# Variants of a minibinder designed against HisH

The target was imidazole glycerol phosphate synthase subunit HisH.

Target sequence: MIALVDYGGGNLKSVANAIHALGYEFKLTSSPEEILSAEAVILPGVGAAADTMAGLQSKGLDKAIKELVARDIPLLAICVGMQVLFDYTAEGDNTKCLGILKGDVKRLPEGLKIPQMGWNQLKQRVSHPIFEGIPDGIDFYFVHSYYASPADPGIIGATTDYGVDFCSLVISKRLIATQFHPEKSGSYGLKLYQNFFKMALGDKK

Starting binder sequence: NRKEEYRELKRRAEAGEIEIADYENYTILELIEDALEVFDSEEELEAFLDQTAKRHPEIVEEYREIEAQ

Backbone model:
């Protein structure tokens, strides 16, 4: 069973559509018990980090996400969902986050349009099944004003340049997190979802 | 007409009935609609559409055809 986390934020439709287009079934849920019993979990991200943290905390999902990562249950976290995995974000007057991954989240540097909104290259930094069938340097869709700065460079799976060479994809065991929106990135974005589900589920659907 | 095709694409997506190629068209059109809320100038919007067209020309062509109707 695939769990799509509903913490009270909007914009779940594009992620749900990606899962359906690939032929997978999923459950939209805010239940810690259902998330901890899932074979794969998707933590989508829309809105402000503080609202995301409040939504997770109000449902006990903050504790559930920490536990699922500790159990190495496959997790895909997207955009603000990636950012809240870290210790703190500068967004919202230094919002405290989940502290699962060491590091902080910083505002993009002055000099370019903020938010970054558009297509930008993904430079792969490791060989990993998440990149199967995805050429190095192809574009993904970004929309964000903040970026994660991991304290451990060993979890950096990909980087993107936007005035800073920032971590655009994290790999930590079966936790995958992306700053970009693979559900809005066309066929290679869908390929990334497919690779995640193959890693989590094997050949079964 | 293109507007009716778009409504049917959206209806199929909501029913979970679209293939990957249909999903990509729907997603790109959705992104362009979202961009209309973020960009304050026609120049910035057109630059975004031009950037999108370099990678997804068919989606942007469909968008412009729908808008022209």

All structures and binding changes described here were predicted by computation, and none was observed experimentally.

## F48M

The F48M mutant was predicted to bind the target less avidly than the starting design and was dropped. Phe48, in the binder's third helix, had rested against target Gly118 and Tyr141, whereas the methionine variant could not be placed reliably. A flexible chain may be a poor substitute for a flat, rigid ring on this surface.

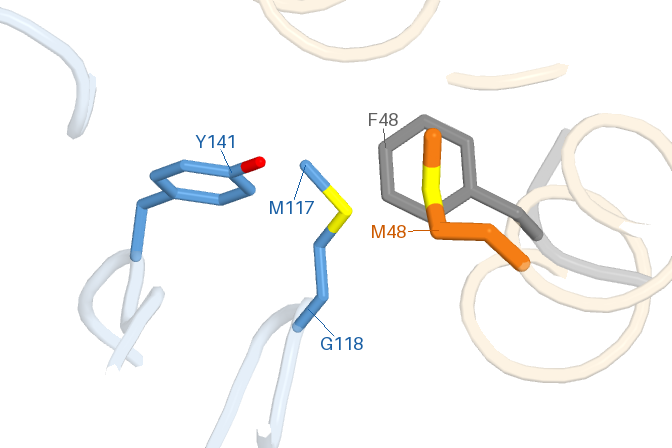
F48M near target Met117, Gly118 and Tyr141, with the old side chain in gray, the new one in orange and target residues in blue. Dashes in these pictures mark polar contacts in a single prediction; the text goes by what most predictions agree on, which may be fewer bonds.

## Y23R, Y26M and V38S

With Y23R, Y26M and V38S, predicted affinity fell, and the starting design was retained. In the binder's second helix, Tyr23 had contacted target Asn17, Ala18, Ala21 and Leu190 and hydrogen-bonded to the Glu183 backbone. Binder Tyr26 had grazed target Asn17, and binder Val38 had met target Met117. No dependable complex emerged. Losing the Tyr23 ring was a plausible cause, although its effect was not isolated.

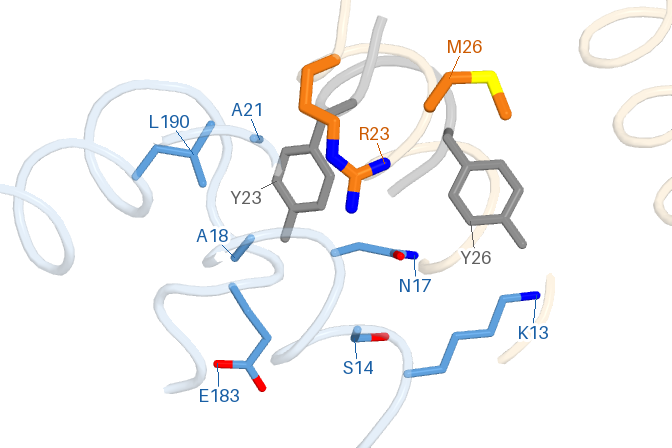
Y23R and Y26M with target Lys13, Ser14, Asn17, Ala18, Ala21, Glu183 and Leu190.

## L31I

L31I left predicted binding about where it was and was not kept. Leu31, in the binder's second helix, had touched target Trp119, Tyr141 and Lys184. Isoleucine kept the aromatic partners but lost Lys184, and binder Phe48 lost contact with target Tyr141. Either branched hydrocarbon apparently covered the aromatic surface adequately.

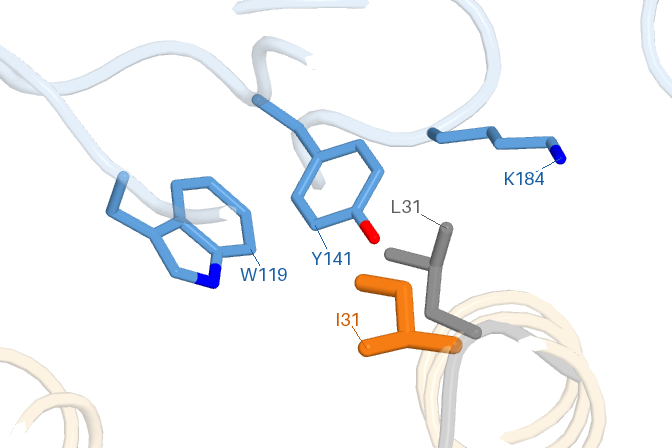
L31I beside target Trp119, Tyr141 and Lys184.

## L31G and A35P

Once L31G and A35P were introduced, the binder was expected to bind more loosely, so both were discarded. The bound arrangement became uncertain. Glycine removed the side chain that had covered target Trp119, Tyr141 and Lys184, while binder Ala35 had made no consistent target contact. Both new residues tend to destabilize helices, so the second helix itself may have suffered.

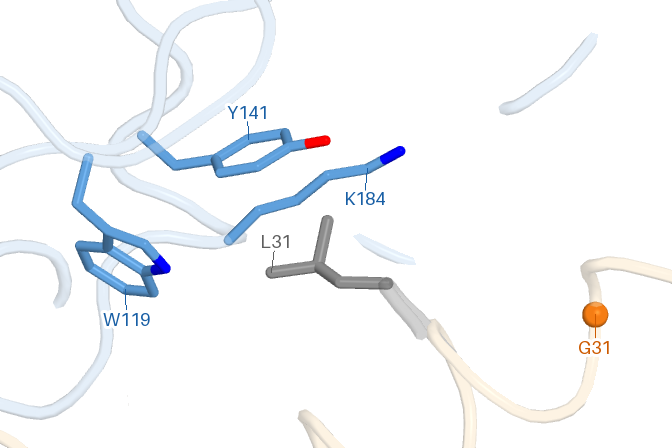
L31G, superimposed on the earlier design's pose, with target Trp119, Tyr141 and Lys184.

## I20E

With I20E, the model suggested more avid binding, and this variant became the best design so far. Ile20, in the binder's second helix, had leaned on target Leu190. Glutamate kept that contact, and its backbone formed a hydrogen bond with the backbone of target Ala21.

Elsewhere, binder Gln51 came against target Trp119, and binder Thr52 hydrogen-bonded to it. Binder Glu24, Thr27 and Glu30 lost contacts with target Gly186, Lys184 and Ser14, respectively. The benefit may have come from this reseating of the binder, since no new salt bridge appeared.

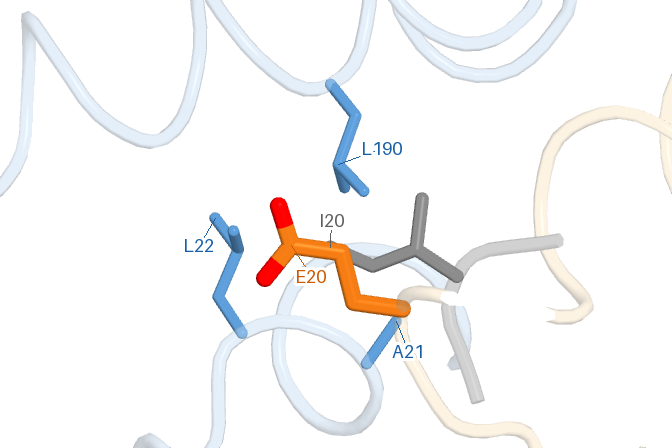
I20E near target Ala21, Leu22 and Leu190.

## Q51M

Q51M lowered predicted binding relative to the best design so far and was rejected. Gln51, in the binder's third helix, had lain against target Trp119 and hydrogen-bonded to its backbone. Methionine, which lacks the amide, made no lasting target contact, and binder Ile28 and Thr52 also lost their hold on Trp119. Binder Tyr26 and Thr27 gained contacts with target Asn17 and Lys184, respectively, but these apparently did not compensate.

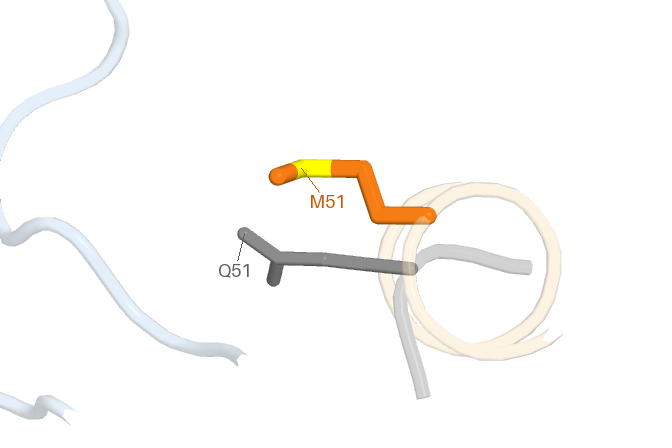
Q51M, with the old binder superimposed on the new pose and no target residue near enough to be drawn.

## G16R, Y23G and F39I

The mutant carrying G16R, Y23G and F39I was predicted to bind far less avidly and was set aside. The binder's loop residues Gly16 and Phe39 had brushed target His20 and contacted target Met117, respectively. Binder Tyr23 had spanned target Ala18, Ala21, Gly186 and Leu190 while bonding to the Glu183 backbone. The variant had no well-defined binding position. Stripping away the tyrosine probably mattered, though the loop replacements could also have contributed.

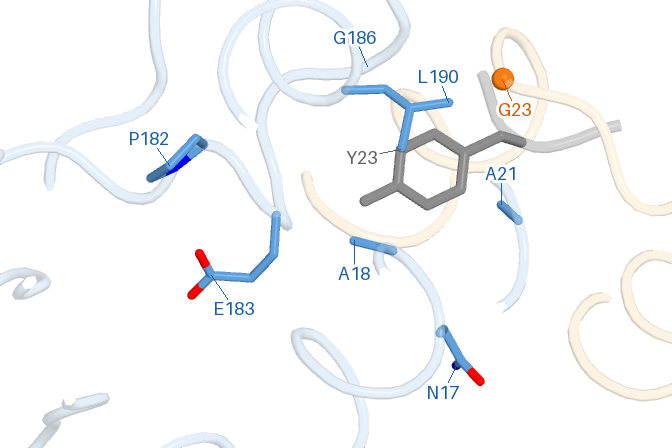
Y23G, superimposed on the earlier design's pose, with target Asn17, Ala18, Ala21, Pro182, Glu183, Gly186 and Leu190.

## E24F

With E24F, computed affinity declined, and glutamate was retained. Glu24, in the binder's second helix, had hydrogen-bonded to both the side chain and backbone of target Ser187. Phenylalanine lay across target Gly186, Ser187 and Leu190 without those bonds, while binder Tyr23 exchanged its contact with target Gly186 for one with Asn17. Broader nonpolar contact seemed a poor trade for satisfying the serine's polar groups.

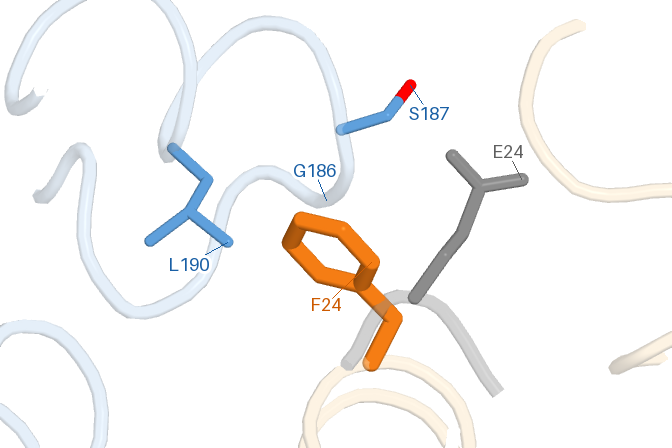
E24F beside target Gly186, Ser187 and Leu190.

## E19S, Q51Y and R55Q

E19S, Q51Y and R55Q together shifted predicted binding sharply downward and were not kept. Binder Glu19, in a loop, had only skimmed target Ala21. In the binder's third helix, Gln51 had engaged target Trp119, and Arg55 had reached target Asp139 and Tyr188. The model could not settle on a complex. Losing the glutamine's backbone bond or the positive charge near Asp139 could each have been responsible.

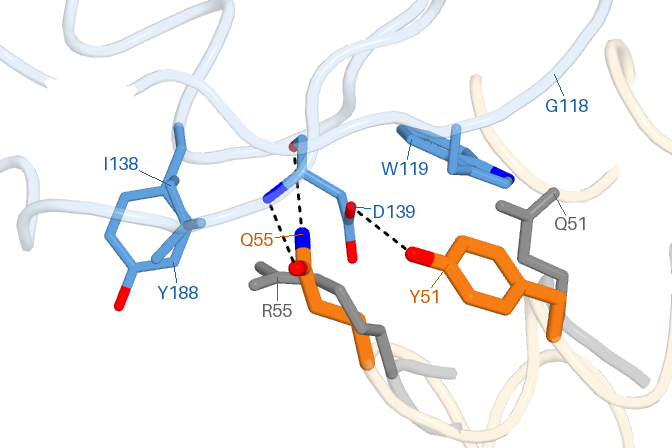
Q51Y and R55Q with target Gly118, Trp119, Ile138, Asp139 and Tyr188.

## E14D and H56F

Once E14D and H56F were introduced, the binder was predicted to bind more tightly, and this variant became the best design so far. In the binder's first helix, Asp14 preserved the salt bridge that glutamate had made with target Lys13. In a binder loop, Phe56 settled against target Trp119, which histidine had by then only grazed. Binder Ile18 also gained contact with target Asn17, and binder Arg55 hydrogen-bonded to the target's Asp139 backbone. A more hydrophobic ring would suit the tryptophan, but neither replacement was tested alone.

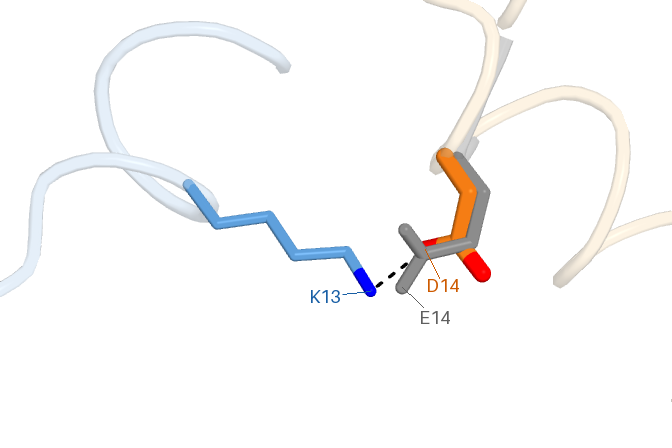
E14D beside target Lys13.

## F39M and F48R

With F39M and F48R, the model pointed to much weaker binding, and the pair was discarded. Binder Phe39 had contacted target Met117, and binder Phe48 had covered target Gly118, Trp119 and Tyr141. Without these rings, no trustworthy placement was found. The result agreed with F48M in suggesting a need for an aromatic residue at position 48, although the share due to F39M was unknown.

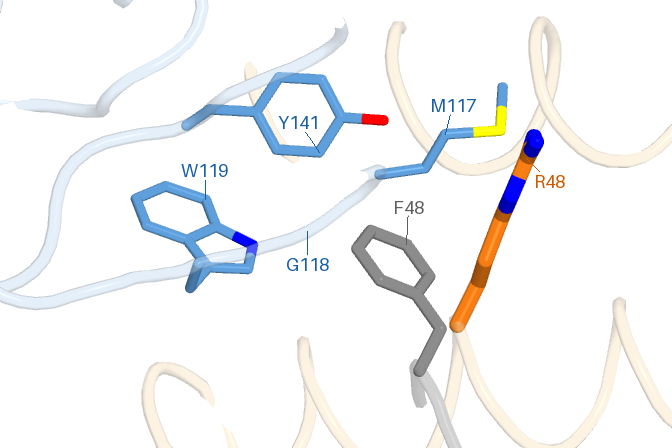
F48R near target Met117, Gly118, Trp119 and Tyr141.

## E19D, E20L and E37D

E19D, E20L and E37D brought predicted binding far below that of the best design so far and were rejected. Binder Leu20 only brushed target Ala21 and Leu190, whereas glutamate had rested against Leu190. Binder position 19 remained marginal to target Ala21, and position 37, in the second helix, had no stable target contact before or after. These small differences did not explain so large a decline.

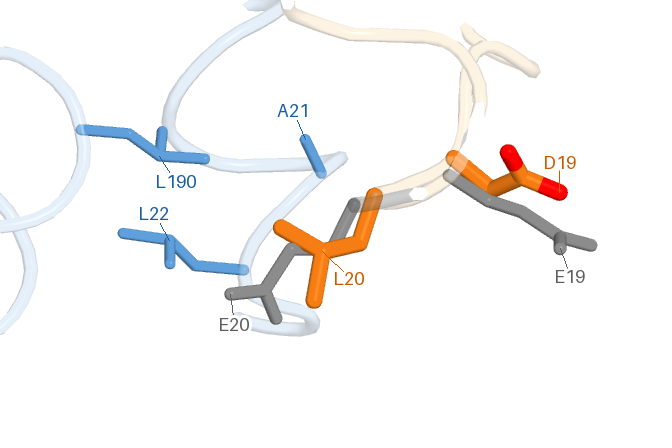
E20L and E19D near target Ala21, Leu22 and Leu190.

## A13S and Q51I

The mutant with A13S and Q51I was expected to bind far less avidly and was dropped. Ser13, in the binder's first helix, hydrogen-bonded to target Asn17, which alanine had scarcely reached. Binder Ile51 still touched target Trp119 but could not reproduce glutamine's bond to its backbone. Binder Ile18, Glu44 and Phe48 lost contacts with target Asn17, Lys113 and Gly118, respectively. As with Q51M, removing the amide may have loosened the surrounding interface.

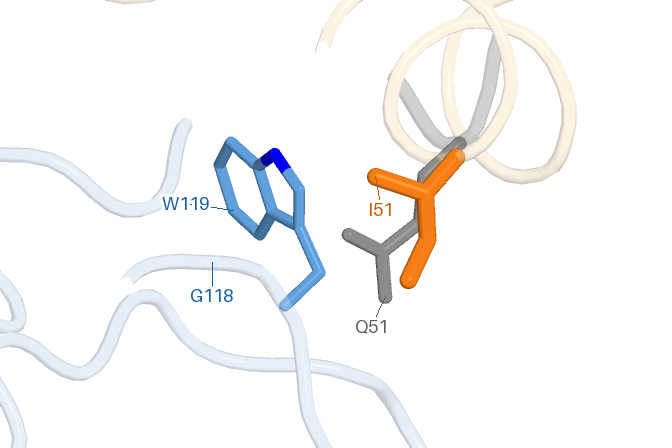
Q51I beside target Gly118 and Trp119.

## D14E and Q51N

With D14E and Q51N, modelled affinity fell, and neither was carried forward. Restoring binder Glu14 preserved the salt bridge with target Lys13, and binder Asn51 kept both the contact with target Trp119 and the bond to its backbone. Only the contact between binder Glu44 and target Lys113 disappeared. Side-chain length may have mattered at either position, but the contacts offered no clear explanation.

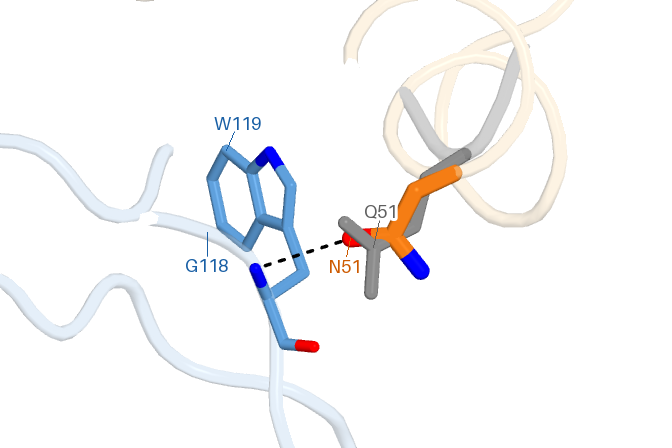
Q51N beside target Gly118 and Trp119.

## V38T and E44Y

V38T and E44Y, placed in the best design so far, left predicted binding essentially unchanged and were not kept. Binder Thr38, similar in shape to valine, still met target Met117. Tyr44, in the binder's third helix, lay against target Lys113 as glutamate had, although binder Phe48 lost contact with target Gly118. A negative charge at position 44 therefore appeared dispensable, at least in this combination.

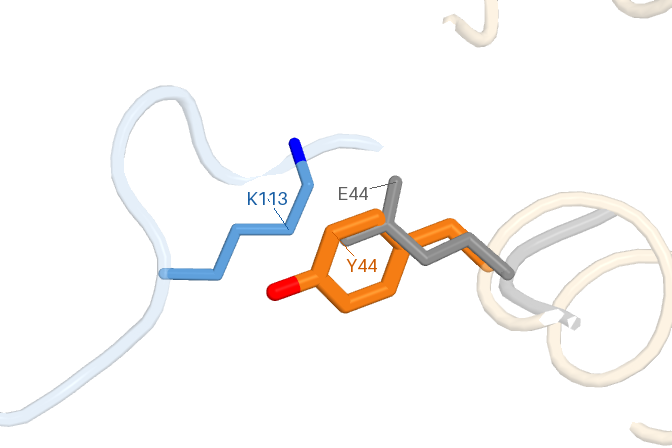
E44Y beside target Lys113.

## F48Y

Once F48Y was introduced, the binder was computed to bind more loosely, so phenylalanine stayed. Binder Tyr48 touched and hydrogen-bonded to target Tyr141 but gave up phenylalanine's contacts with target Gly118 and Trp119. Binder Glu44 also lost contact with target Lys113. Accommodating the hydroxyl may have displaced the ring, suggesting that aromatic character alone was insufficient here.

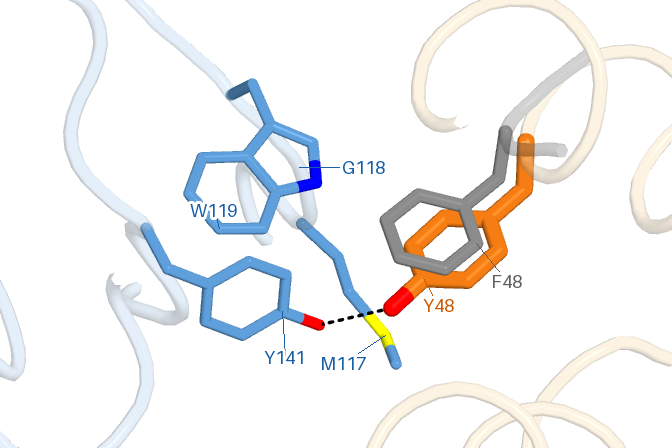
F48Y near target Met117, Gly118, Trp119 and Tyr141.

## A13M, E19M and T52P

With A13M, E19M and T52P, the model indicated far less avid binding, and the variant was discarded. Binder Ala13 and Glu19 had made only glancing contact with target Asn17 and Ala21, respectively, whereas binder Thr52 had hydrogen-bonded to target Trp119. No credible complex was obtained. Proline removed the threonine hydroxyl and could have distorted the third helix, making it the likeliest, though unproven, cause.

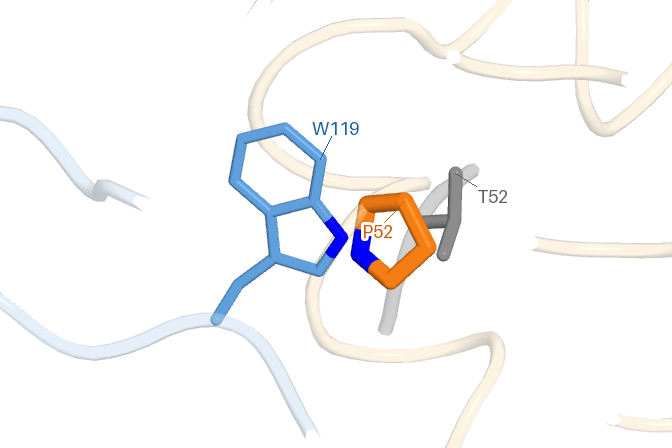
T52P beside target Trp119.

## I18L, T27V and D34E

I18L, T27V and D34E raised predicted binding above that of the best design so far and were adopted. Leu18, in a binder loop, only skimmed target Asn17, His20 and Ala21, whereas isoleucine had pressed against Asn17 and Ala21. In the binder's second helix, Thr27 had grazed target Glu183 and Gly186, and valine now rested on target Lys184. Binder Glu34 kept aspartate's salt bridge to that lysine, and binder Glu24 regained contact with target Gly186. Nonpolar contact with the lysine's chain, combined with pairing of its charge, may have helped, but the individual contributions were not separated.

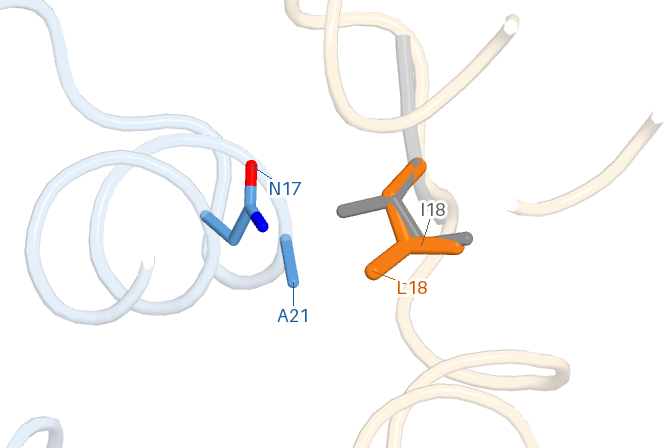
I18L near target Asn17 and Ala21.

## Final design and preferences of the target

The best design overall carried E14D, I18L, I20E, T27V, D34E and H56F. It was predicted to bind far better than the starting design, and its interface was modelled with confidence.

Final binder sequence: NRKEEYRELKRRADAGELEEADYENYVILELIEEALEVFDSEEELEAFLDQTAKRFPEIVEEYREIEAQ

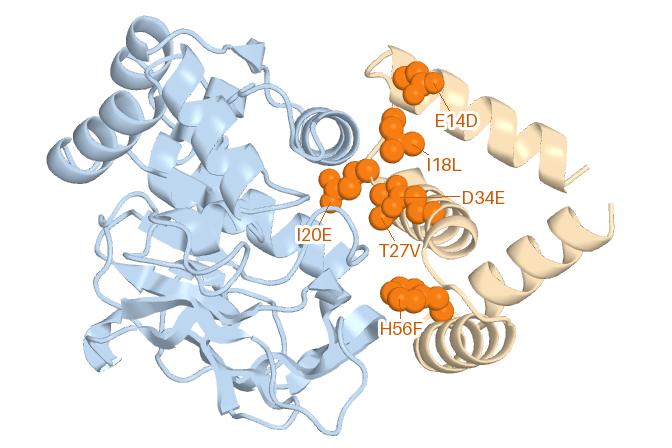
The whole final complex, with the target in pale blue, the binder in pale orange and side chains that differ from the start as orange spheres.

The predictions favored hydrophobic cover for the target strands bearing Met117, Gly118, Trp119 and Tyr141. Binder Ile28, Leu31, Phe48 and Phe56 surrounded Trp119, while binder Val38 and Phe39 met Met117. Position 48 preferred phenylalanine to methionine or tyrosine, whereas position 31 accepted isoleucine. Polar partners complemented this packing: binder Gln51 and Thr52 hydrogen-bonded to target Trp119, and binder Arg55 to the target's Asp139 backbone.

Along the binder's second helix, the predictions favored Glu20 beside target Leu190 and Glu24 bonded to target Ser187. They also favored keeping binder Tyr23, with its ring against target Ala18, Ala21 and Leu190 and its hydroxyl available to the Glu183 backbone. Acidic binder residues at positions 14 and 34 paired with target Lys13 and Lys184, respectively, and binder Val27 gave Lys184 a nonpolar neighbor.

The predictions argued against exchanging the hydrogen bonds of binder Glu24 or Gln51 for hydrophobic bulk. Removing binder Tyr23 and placing glycine or proline in the interface helices were also disfavored, although these were examined only alongside other replacements.